# Side-chain replacements in a minibinder against a Weaselvirus minor tail protein

A tyrosine on a strand of the Weaselvirus minor tail protein marked the target site, with three consecutive aspartates and an alanine-glycine loop nearby. A 79-residue minibinder addressed this surface mainly through its first and third helices. All structures and binding outcomes here were computed, and none was measured.

Target sequence: MAYGWVIARDFIDVDARGENDYSDDFRLGNKDSAPGLAVLNSKDSIEFEIYDDDGGLYFSGFLLDQDDEWEDDVLVAPLRWAQRFAGATLIKFPSEPTWTCEL

Starting binder: SYREPTEEEEAALLGIIRDFKRAARAATSEEEVNAAFEEHLEQAVEVLGGENPEFTENLERLRNYYLRKVRERQAAAAQ

Backbone model:
Amino acid sequence: MAYGWVIARDFIDVDARGENDYSDDFRLGNKDSAPGLAVLNSKDSIEFEIYDDDGGLYFSGFLLDQDDEWEDDVLVAPLRWAQRFAGATLIKFPSEPTWTCEL
Amino acid sequence: SYREPTEEEEAALLGIIRDFKRAARAATSEEEVNAAFEEHLEQAVEVLGGENPEFTENLERLRNYYLRKVRERQAAAAQ
């Protein structure tokens, strides 16, 4: 697998159970081409956080680019899904603050 | 039946989500959040020519999120 991402926590749907549990049904990056669990379990994966335009945290997850390129189209892909899914506008990478992207 | 939205439909759905979130943020009661939800879900059904279960579920999750935010704001205001 060259590239993949997964949503590890869903803060929108937290009400019924406190923190959202990890869910295998929530595979969105390239779910037809690579398992999300490999991305989540990789030491080389990079954590991301996805926000709305008023600072509300919607999701966190992990992204891996095994080609080690980390270009904008790779970094923004979880945010594009979250924009379509929930209208999110911002993705941050806590370990790489300069990778922040907005839509 | 379920189908992938066209590019034009995706843009319209994104606008509907944005408008719903704006209304839900401005809401001062659960009734206002639910009314905004129903209005914007109806708009999405019109755009798509029918119900889309994935979109409906997504908008329901957002509705529940803003219902929680309204409850939190009301609790804070009562202190």

Each round made three replacements in the parent, meaning the best binder up to that point.

Round 1. According to the structural model, E10M, K21Y and N34Y greatly increased binding. In helix 1, Lys21 had contacted target Tyr58 and hydrogen-bonded to the backbone of Ala86 and Gly87. Tyr21 lay against target Asp52, Asp53, Tyr58 and Gly87, bonding to the Asp53 and Gly87 backbone, so its ring plausibly filled this space better. Met10 traded a salt bridge with target Arg84 for packing, while position 34 in helix 2 stayed out of contact. Binder Leu14 and Ile17 also settled against target Gly87, although binder Tyr65 left target Tyr58. The individual contributions were not separated, and all three replacements were carried forward.

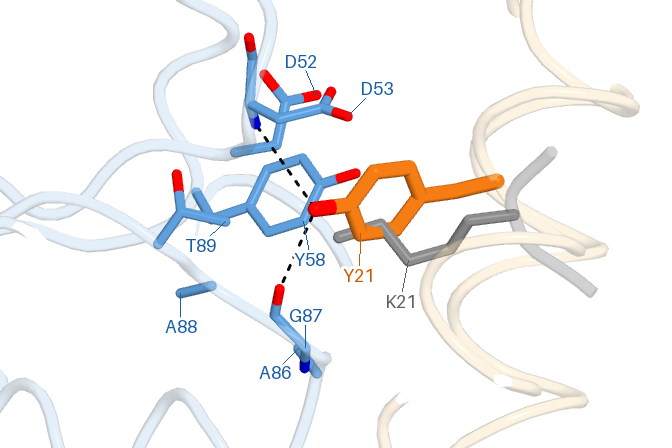
K21Y is shown near target Asp52, Asp53, Tyr58 and Gly87, with the old side chain gray, the new one orange and target residues blue. These views use one predicted model apiece and draw its polar contacts as dashes; the description keeps to bonds found in a majority of the models.

Round 2. The I17L, R22F and Y66E variant was predicted to be far less able to bind. No reliable pose emerged, leaving only the parent's contacts to reason from. Ile17 had rested on target Ala86 and Gly87, Arg22 had paired with target Asp53, and Tyr66 in helix 3 had hydrogen-bonded to target Asp52 and Tyr58. Removing a positive charge and adding a negative one beside these aspartates may have been costly. The parent was kept.

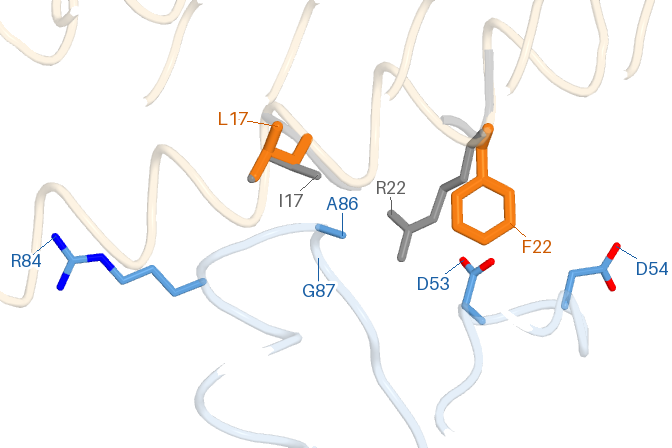
I17L and R22F are overlaid on the parent's pose near target Asp53, Ala86 and Gly87.

Round 3. I17E, R25H and L62S came next, and the modelled binding was much looser than the parent's, with no dependable placement. Arg25 in helix 1 had formed salt bridges with target Asp52, Asp53 and Asp54, which a shorter, mostly neutral histidine could hardly reproduce. Leu62 in helix 3 had packed against target Ile12, Tyr58 and Ala86. Serine there and glutamate at 17 both put polar groups where nonpolar ones had fitted. None was retained.

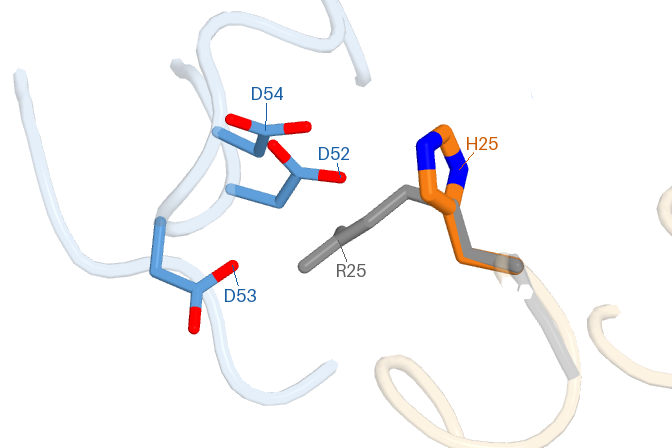
R25H is overlaid on the parent's pose beside target Asp52, Asp53 and Asp54.

Round 4. Following L14F, R25K and L62F, the binder was expected to bind far less tightly, and the parent stood. Leu14 in helix 1 had touched target Gln83 and Gly87. The variant's position was uncertain, but a ring at 62 might have crowded target Ile12 and Tyr58. Lysine at 25 kept the charge while giving up the broad guanidinium group that lets arginine engage several carboxylates.

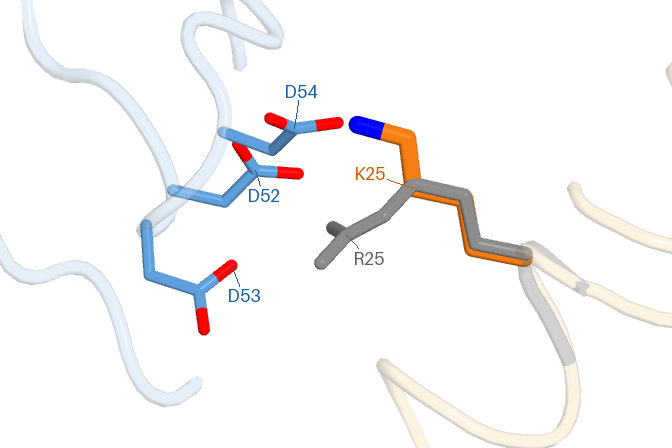
R25K is superimposed on the parent's pose with target Asp52, Asp53 and Asp54.

Round 5. In the model, I17M, D19E and E57H increased binding. Met17 lay on target Ala86 and Gly87 just as isoleucine had, and neither position 19 in helix 1 nor 57 in helix 3 touched the target consistently. A flexible, unbranched methionine may have followed the loop more closely, but the contacts did not explain the gain. This variant became the parent.

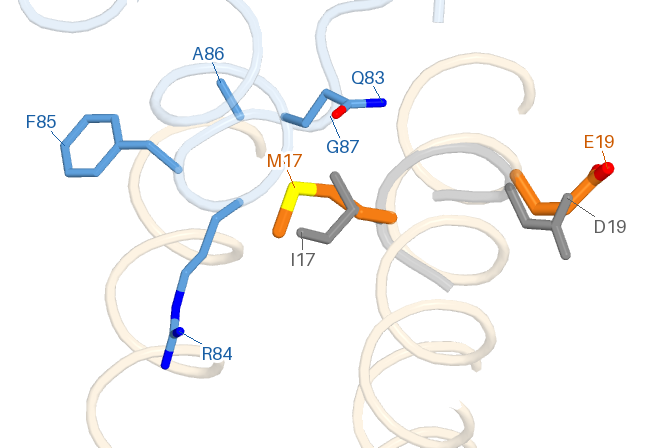
I17M and D19E are shown with the target stretch from Gln83 to Gly87.

Round 6. R18W, N58F and R68W were predicted to leave the binder much less able to bind, and gave no trustworthy complex. Arg18 in helix 1 had hydrogen-bonded to the target backbone at Gly87, Ala88 and Leu103, and Arg68 in helix 3 had done so at Ile12. Tryptophan, with one side-chain donor on a rigid ring, seemed a poor substitute. Binder Asn58 had already touched target Phe85, perhaps leaving little room for a larger residue. The set was dropped.

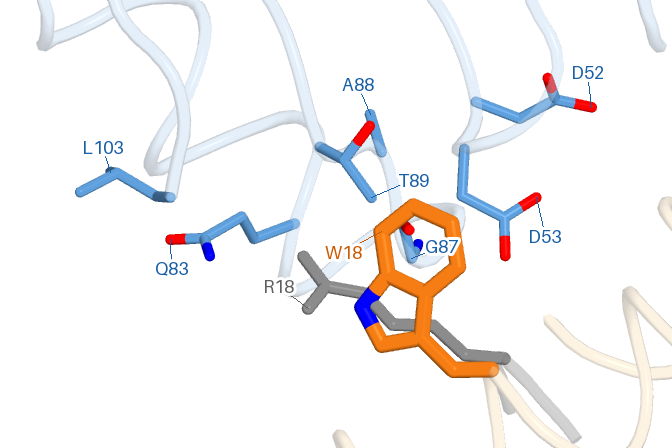
R18W is overlaid on the parent's pose near target Gly87, Ala88, Thr89 and Leu103.

Round 7. With Y21K, A24V and Q43E, computed binding was looser than that of the parent, which was kept. Lys21 formed a salt bridge with target Asp52 and recovered its original hydrogen bonds, but lost the tyrosine's hold on Asp53. Binder Leu14 and Met17 left target Gly87, and binder Arg18 lost its hydrogen bond there. Since positions 24 and 43 made no lasting contact, losing the ring was the likeliest cause.

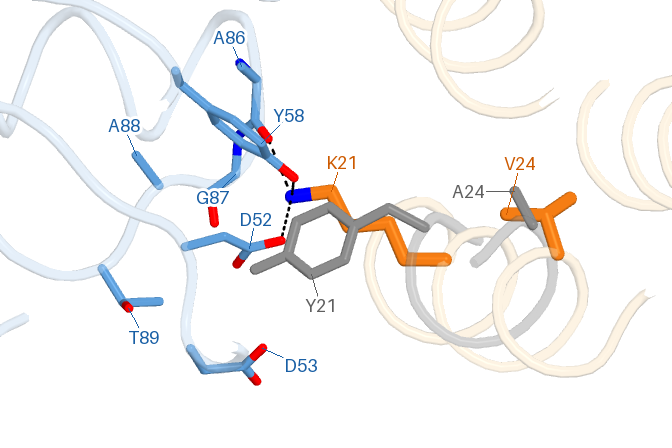
Y21K and A24V are shown with target Asp52, Asp53, Tyr58 and Gly87.

Round 8. After Y21D, E54F and L62D, the binder was expected to hold far less tightly and could not be placed reliably. In the parent's arrangement, Asp21 would have faced target Asp52 and Asp53, while Asp62 would have buried a charge against target Ile12 and Tyr58. Replacing Glu54 in helix 3 also removed a salt bridge to target Arg84. Any of these could have hurt, and none was kept.

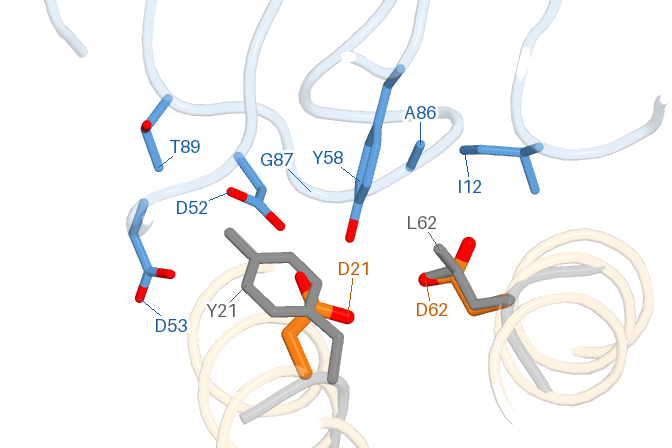
Y21D and L62D are overlaid on the parent's pose near target Ile12, Asp52, Asp53 and Tyr58.

Round 9. According to the model, R18V, R61Q and R68Q sharply decreased binding, leaving the bound geometry unresolved. Arg61 in helix 3 had paired with target Asp10 and Asp13 while lying across Ile12 and Phe85. Glutamine could not supply that charge, nor could valine supply the hydrogen bonds of binder Arg18. Losing three arginines against an acidic surface was presumably too much, and the parent remained.

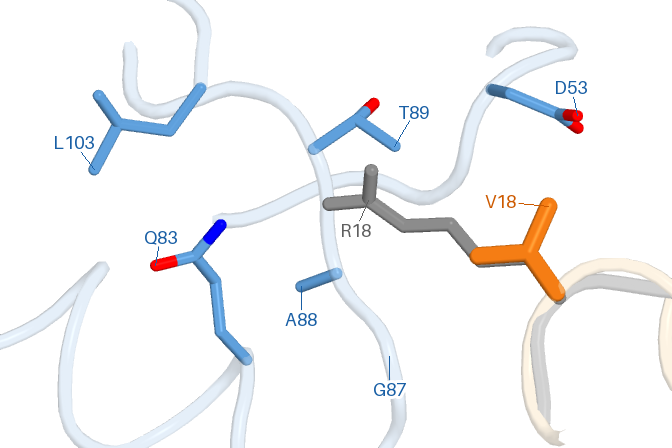
R18V is superimposed on the parent's pose near target Gly87, Ala88, Thr89 and Leu103.

Round 10. The E54Q, N58Q and Y65F variant was predicted to be far less able to bind, and was set aside without a convincing pose. Gln54 gave up the charge facing target Arg84, and Gln58 lengthened the side chain against target Phe85. Tyr65 in helix 3 had leaned on target Phe11 and Ile12, as phenylalanine should also be able to do. The contacts did not readily explain so large a loss from such mild replacements.

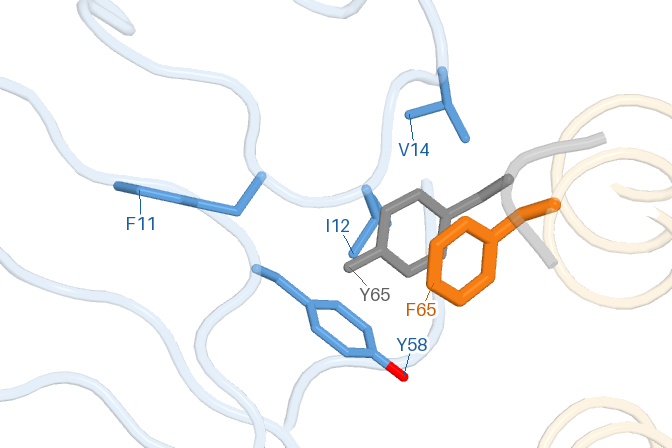
Y65F is shown with target Phe11, Ile12, Val14 and Tyr58.

Round 11. For Y21M, E54W and Y66F, the prediction was much looser binding than the parent's. Met21 still touched target Tyr58 and Gly87 but made none of the tyrosine's backbone hydrogen bonds. Phe66 lost the bonds to target Asp52 and Tyr58 and only grazed the latter, while Trp54 merely brushed target Arg84. Binder Leu14 and Arg18 also let go of target Gly87. Hydrophobic bulk apparently could not replace this set of polar interactions, and the parent stayed.

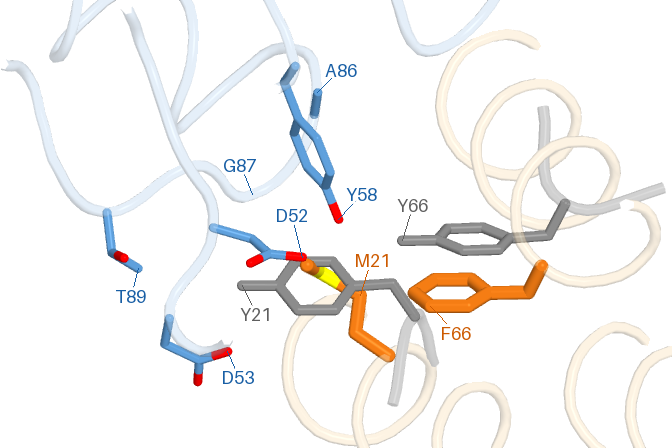
Y21M and Y66F are shown near target Asp52, Asp53, Tyr58 and Gly87.

Round 12. Following E4Y, Y21W and R61K, the binder was expected to bind much less tightly, with no well-defined pose. Glu4, in the loop before helix 1, had formed a salt bridge with target Arg84 that tyrosine could not make. Trp21 may have been too large for the space between target Asp53 and Gly87, and Lys61 may have spanned target Asp10 and Asp13 less well than arginine. The replacements were discarded.

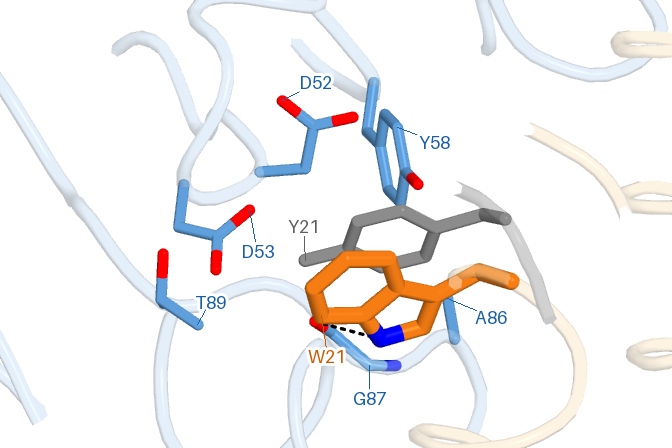
Y21W is shown among target Asp52, Asp53, Tyr58 and Gly87.

Round 13. In the structural model, Y21K, R61Y and A77R decreased binding, so the parent was retained. With lysine at 21, the same neighbouring contacts to target Gly87 disappeared as in round 7. Tyr61 lost both salt bridges but hydrogen-bonded to target Asp10 and still covered Ile12, Asp13 and Phe85. Position 77 stayed clear of the target. The loss resembled that of round 7, suggesting that tyrosine could do part of the job at 61.

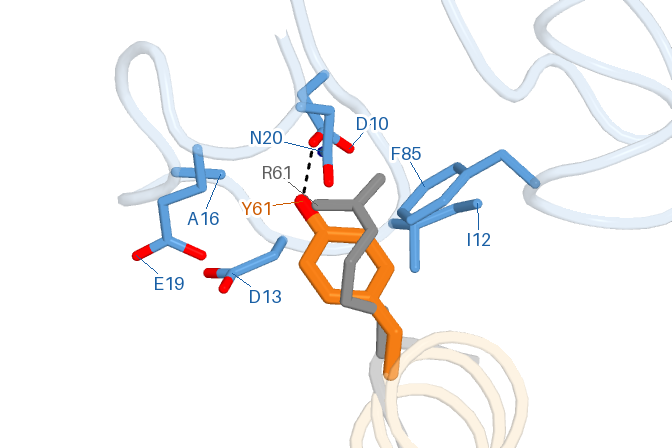
R61Y is shown with target Asp10, Ile12, Asp13 and Phe85.

Round 14. R25V, E54P and L62F were predicted to leave the binder far less able to bind, and no credible complex formed. Val25 could not pair with the target's three aspartates. Pro54 removed a salt bridge to target Arg84 and may have disturbed helix 3. Phe62 again accompanied a large loss, but as in round 4 Arg25 had changed too, so its own effect remained unknown. Nothing was carried forward.

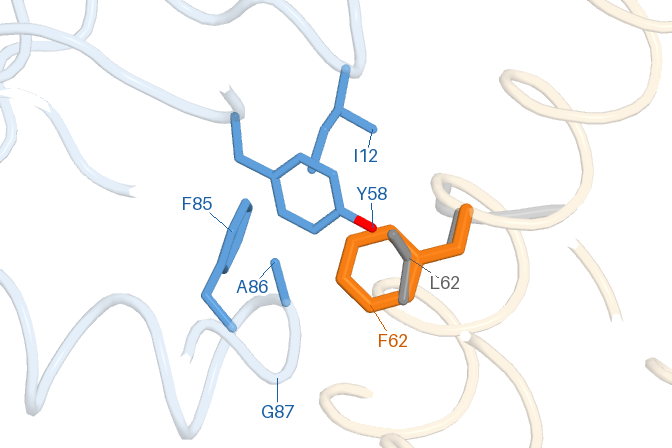
L62F is overlaid on the parent's pose near target Ile12, Tyr58 and Ala86.

Round 15. With E54K, R61Q and R68P, modelled binding was far looser than the parent's and the placement was uncertain. Lys54 would have set a positive charge against target Arg84, while Gln61 removed one from target Asp10 and Asp13. Pro68 could not reach the backbone of target Ile12 as arginine had, and probably strained helix 3. The parent was unchanged.

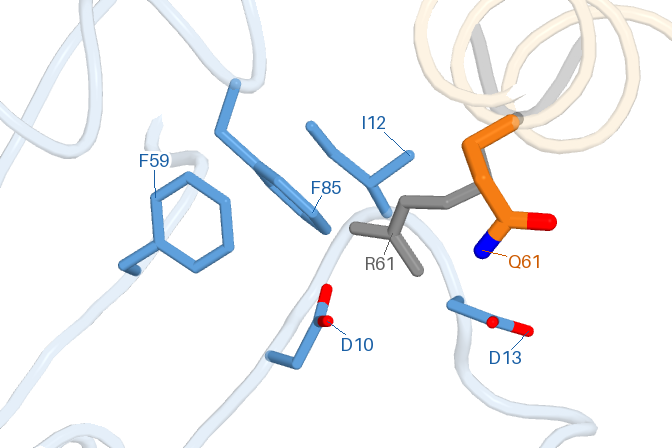
R61Q is superimposed on the parent's pose near target Asp10, Ile12, Asp13 and Phe85.

Round 16. After Y21K, R22E and E30D, the binder was expected to bind less tightly, and the variant was dropped. Lys21 paired with target Asp52, but the surrounding grip on Gly87 thinned once more. Glu22 lost the arginine's salt bridge to target Asp53, and position 30 in helix 2 remained outside the interface. The decline was comparable to those of the other Y21K variants, hinting that binder Arg22 was a secondary contact.

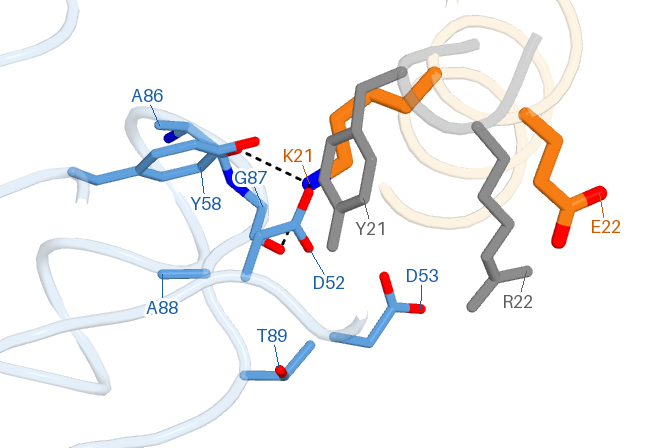
Y21K and R22E are shown with target Asp52, Asp53, Tyr58 and Gly87.

Round 17. According to the model, L14Y, R22Y and Y66R greatly decreased binding. Tyr14 lost the leucine's packing against target Gln83 and Gly87, and Tyr22 held target Asp53 by only a hydrogen bond. Arg66 gained a salt bridge to target Asp52 but lost the bond to Tyr58. Binder Tyr21 and Arg68 added hydrogen bonds, yet binder Glu4, Met17 and Arg18 lost interactions with target Arg84 or Gly87. Poorer seating of helix 1 may have outweighed the gains, and the parent stood.

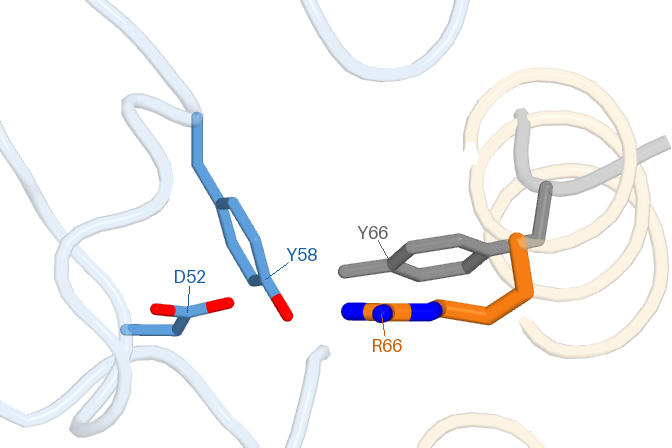
Y66R is shown beside target Asp52 and Tyr58.

Round 18. The M10F, L14F and M17W variant was predicted to be less able to bind. Phe10 stayed on target Arg84, Phe14 additionally reached target Thr89, and Trp17 added target Phe85 and a bond to the Arg84 backbone. Binder Glu7 took over from Glu4 at target Arg84, while binder Arg18 left target Gly87 and paired with Asp53. The larger rings seemed to fit at the expense of their neighbours, and were not adopted.

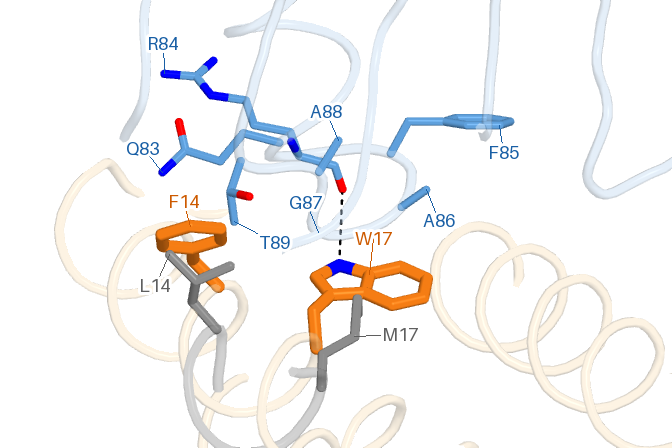
M17W and L14F are shown along the target stretch from Gln83 to Thr89.

The best design overall came from round 5. It carried E10M, I17M, D19E, K21Y, N34Y and E57H, and was predicted to bind far better than the starting binder.

Final binder: SYREPTEEEMAALLGIMREFYRAARAATSEEEVYAAFEEHLEQAVEVLGGENPEFTHNLERLRNYYLRKVRERQAAAAQ

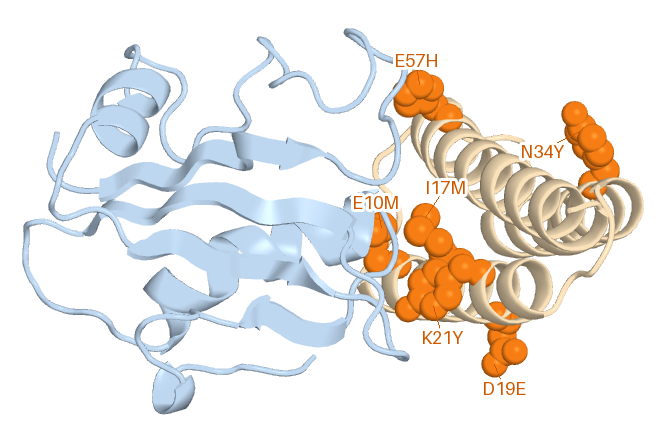
The whole final complex is shown with the target pale blue, the binder pale orange and the side chains that differ from the start as orange spheres.

The predictions favored a binder fitted closely around target Gly87 and Tyr58. On the binder, that meant tyrosine at 21 for both packing and backbone hydrogen bonds, with medium-sized nonpolar side chains at 10, 14, 17 and 62. Tyrosines at 65 and 66 supplied packing and hydrogen bonds respectively, and a compact Asn58 met target Phe85. Binder Arg25, Arg61 and, apparently less critically, Arg22 faced the target's aspartates, while binder Arg18 and Arg68 held its backbone. Glutamates at binder positions 4 and 54 complemented target Arg84.

Because replacements always came in threes, these preferences remained inferences, with Tyr21 the best supported. The predictions disfavored combinations that stripped away the arginines, put acids beside the target's aspartates, made position 62 polar, introduced proline into helix 3, or crowded large rings into positions that were already well packed.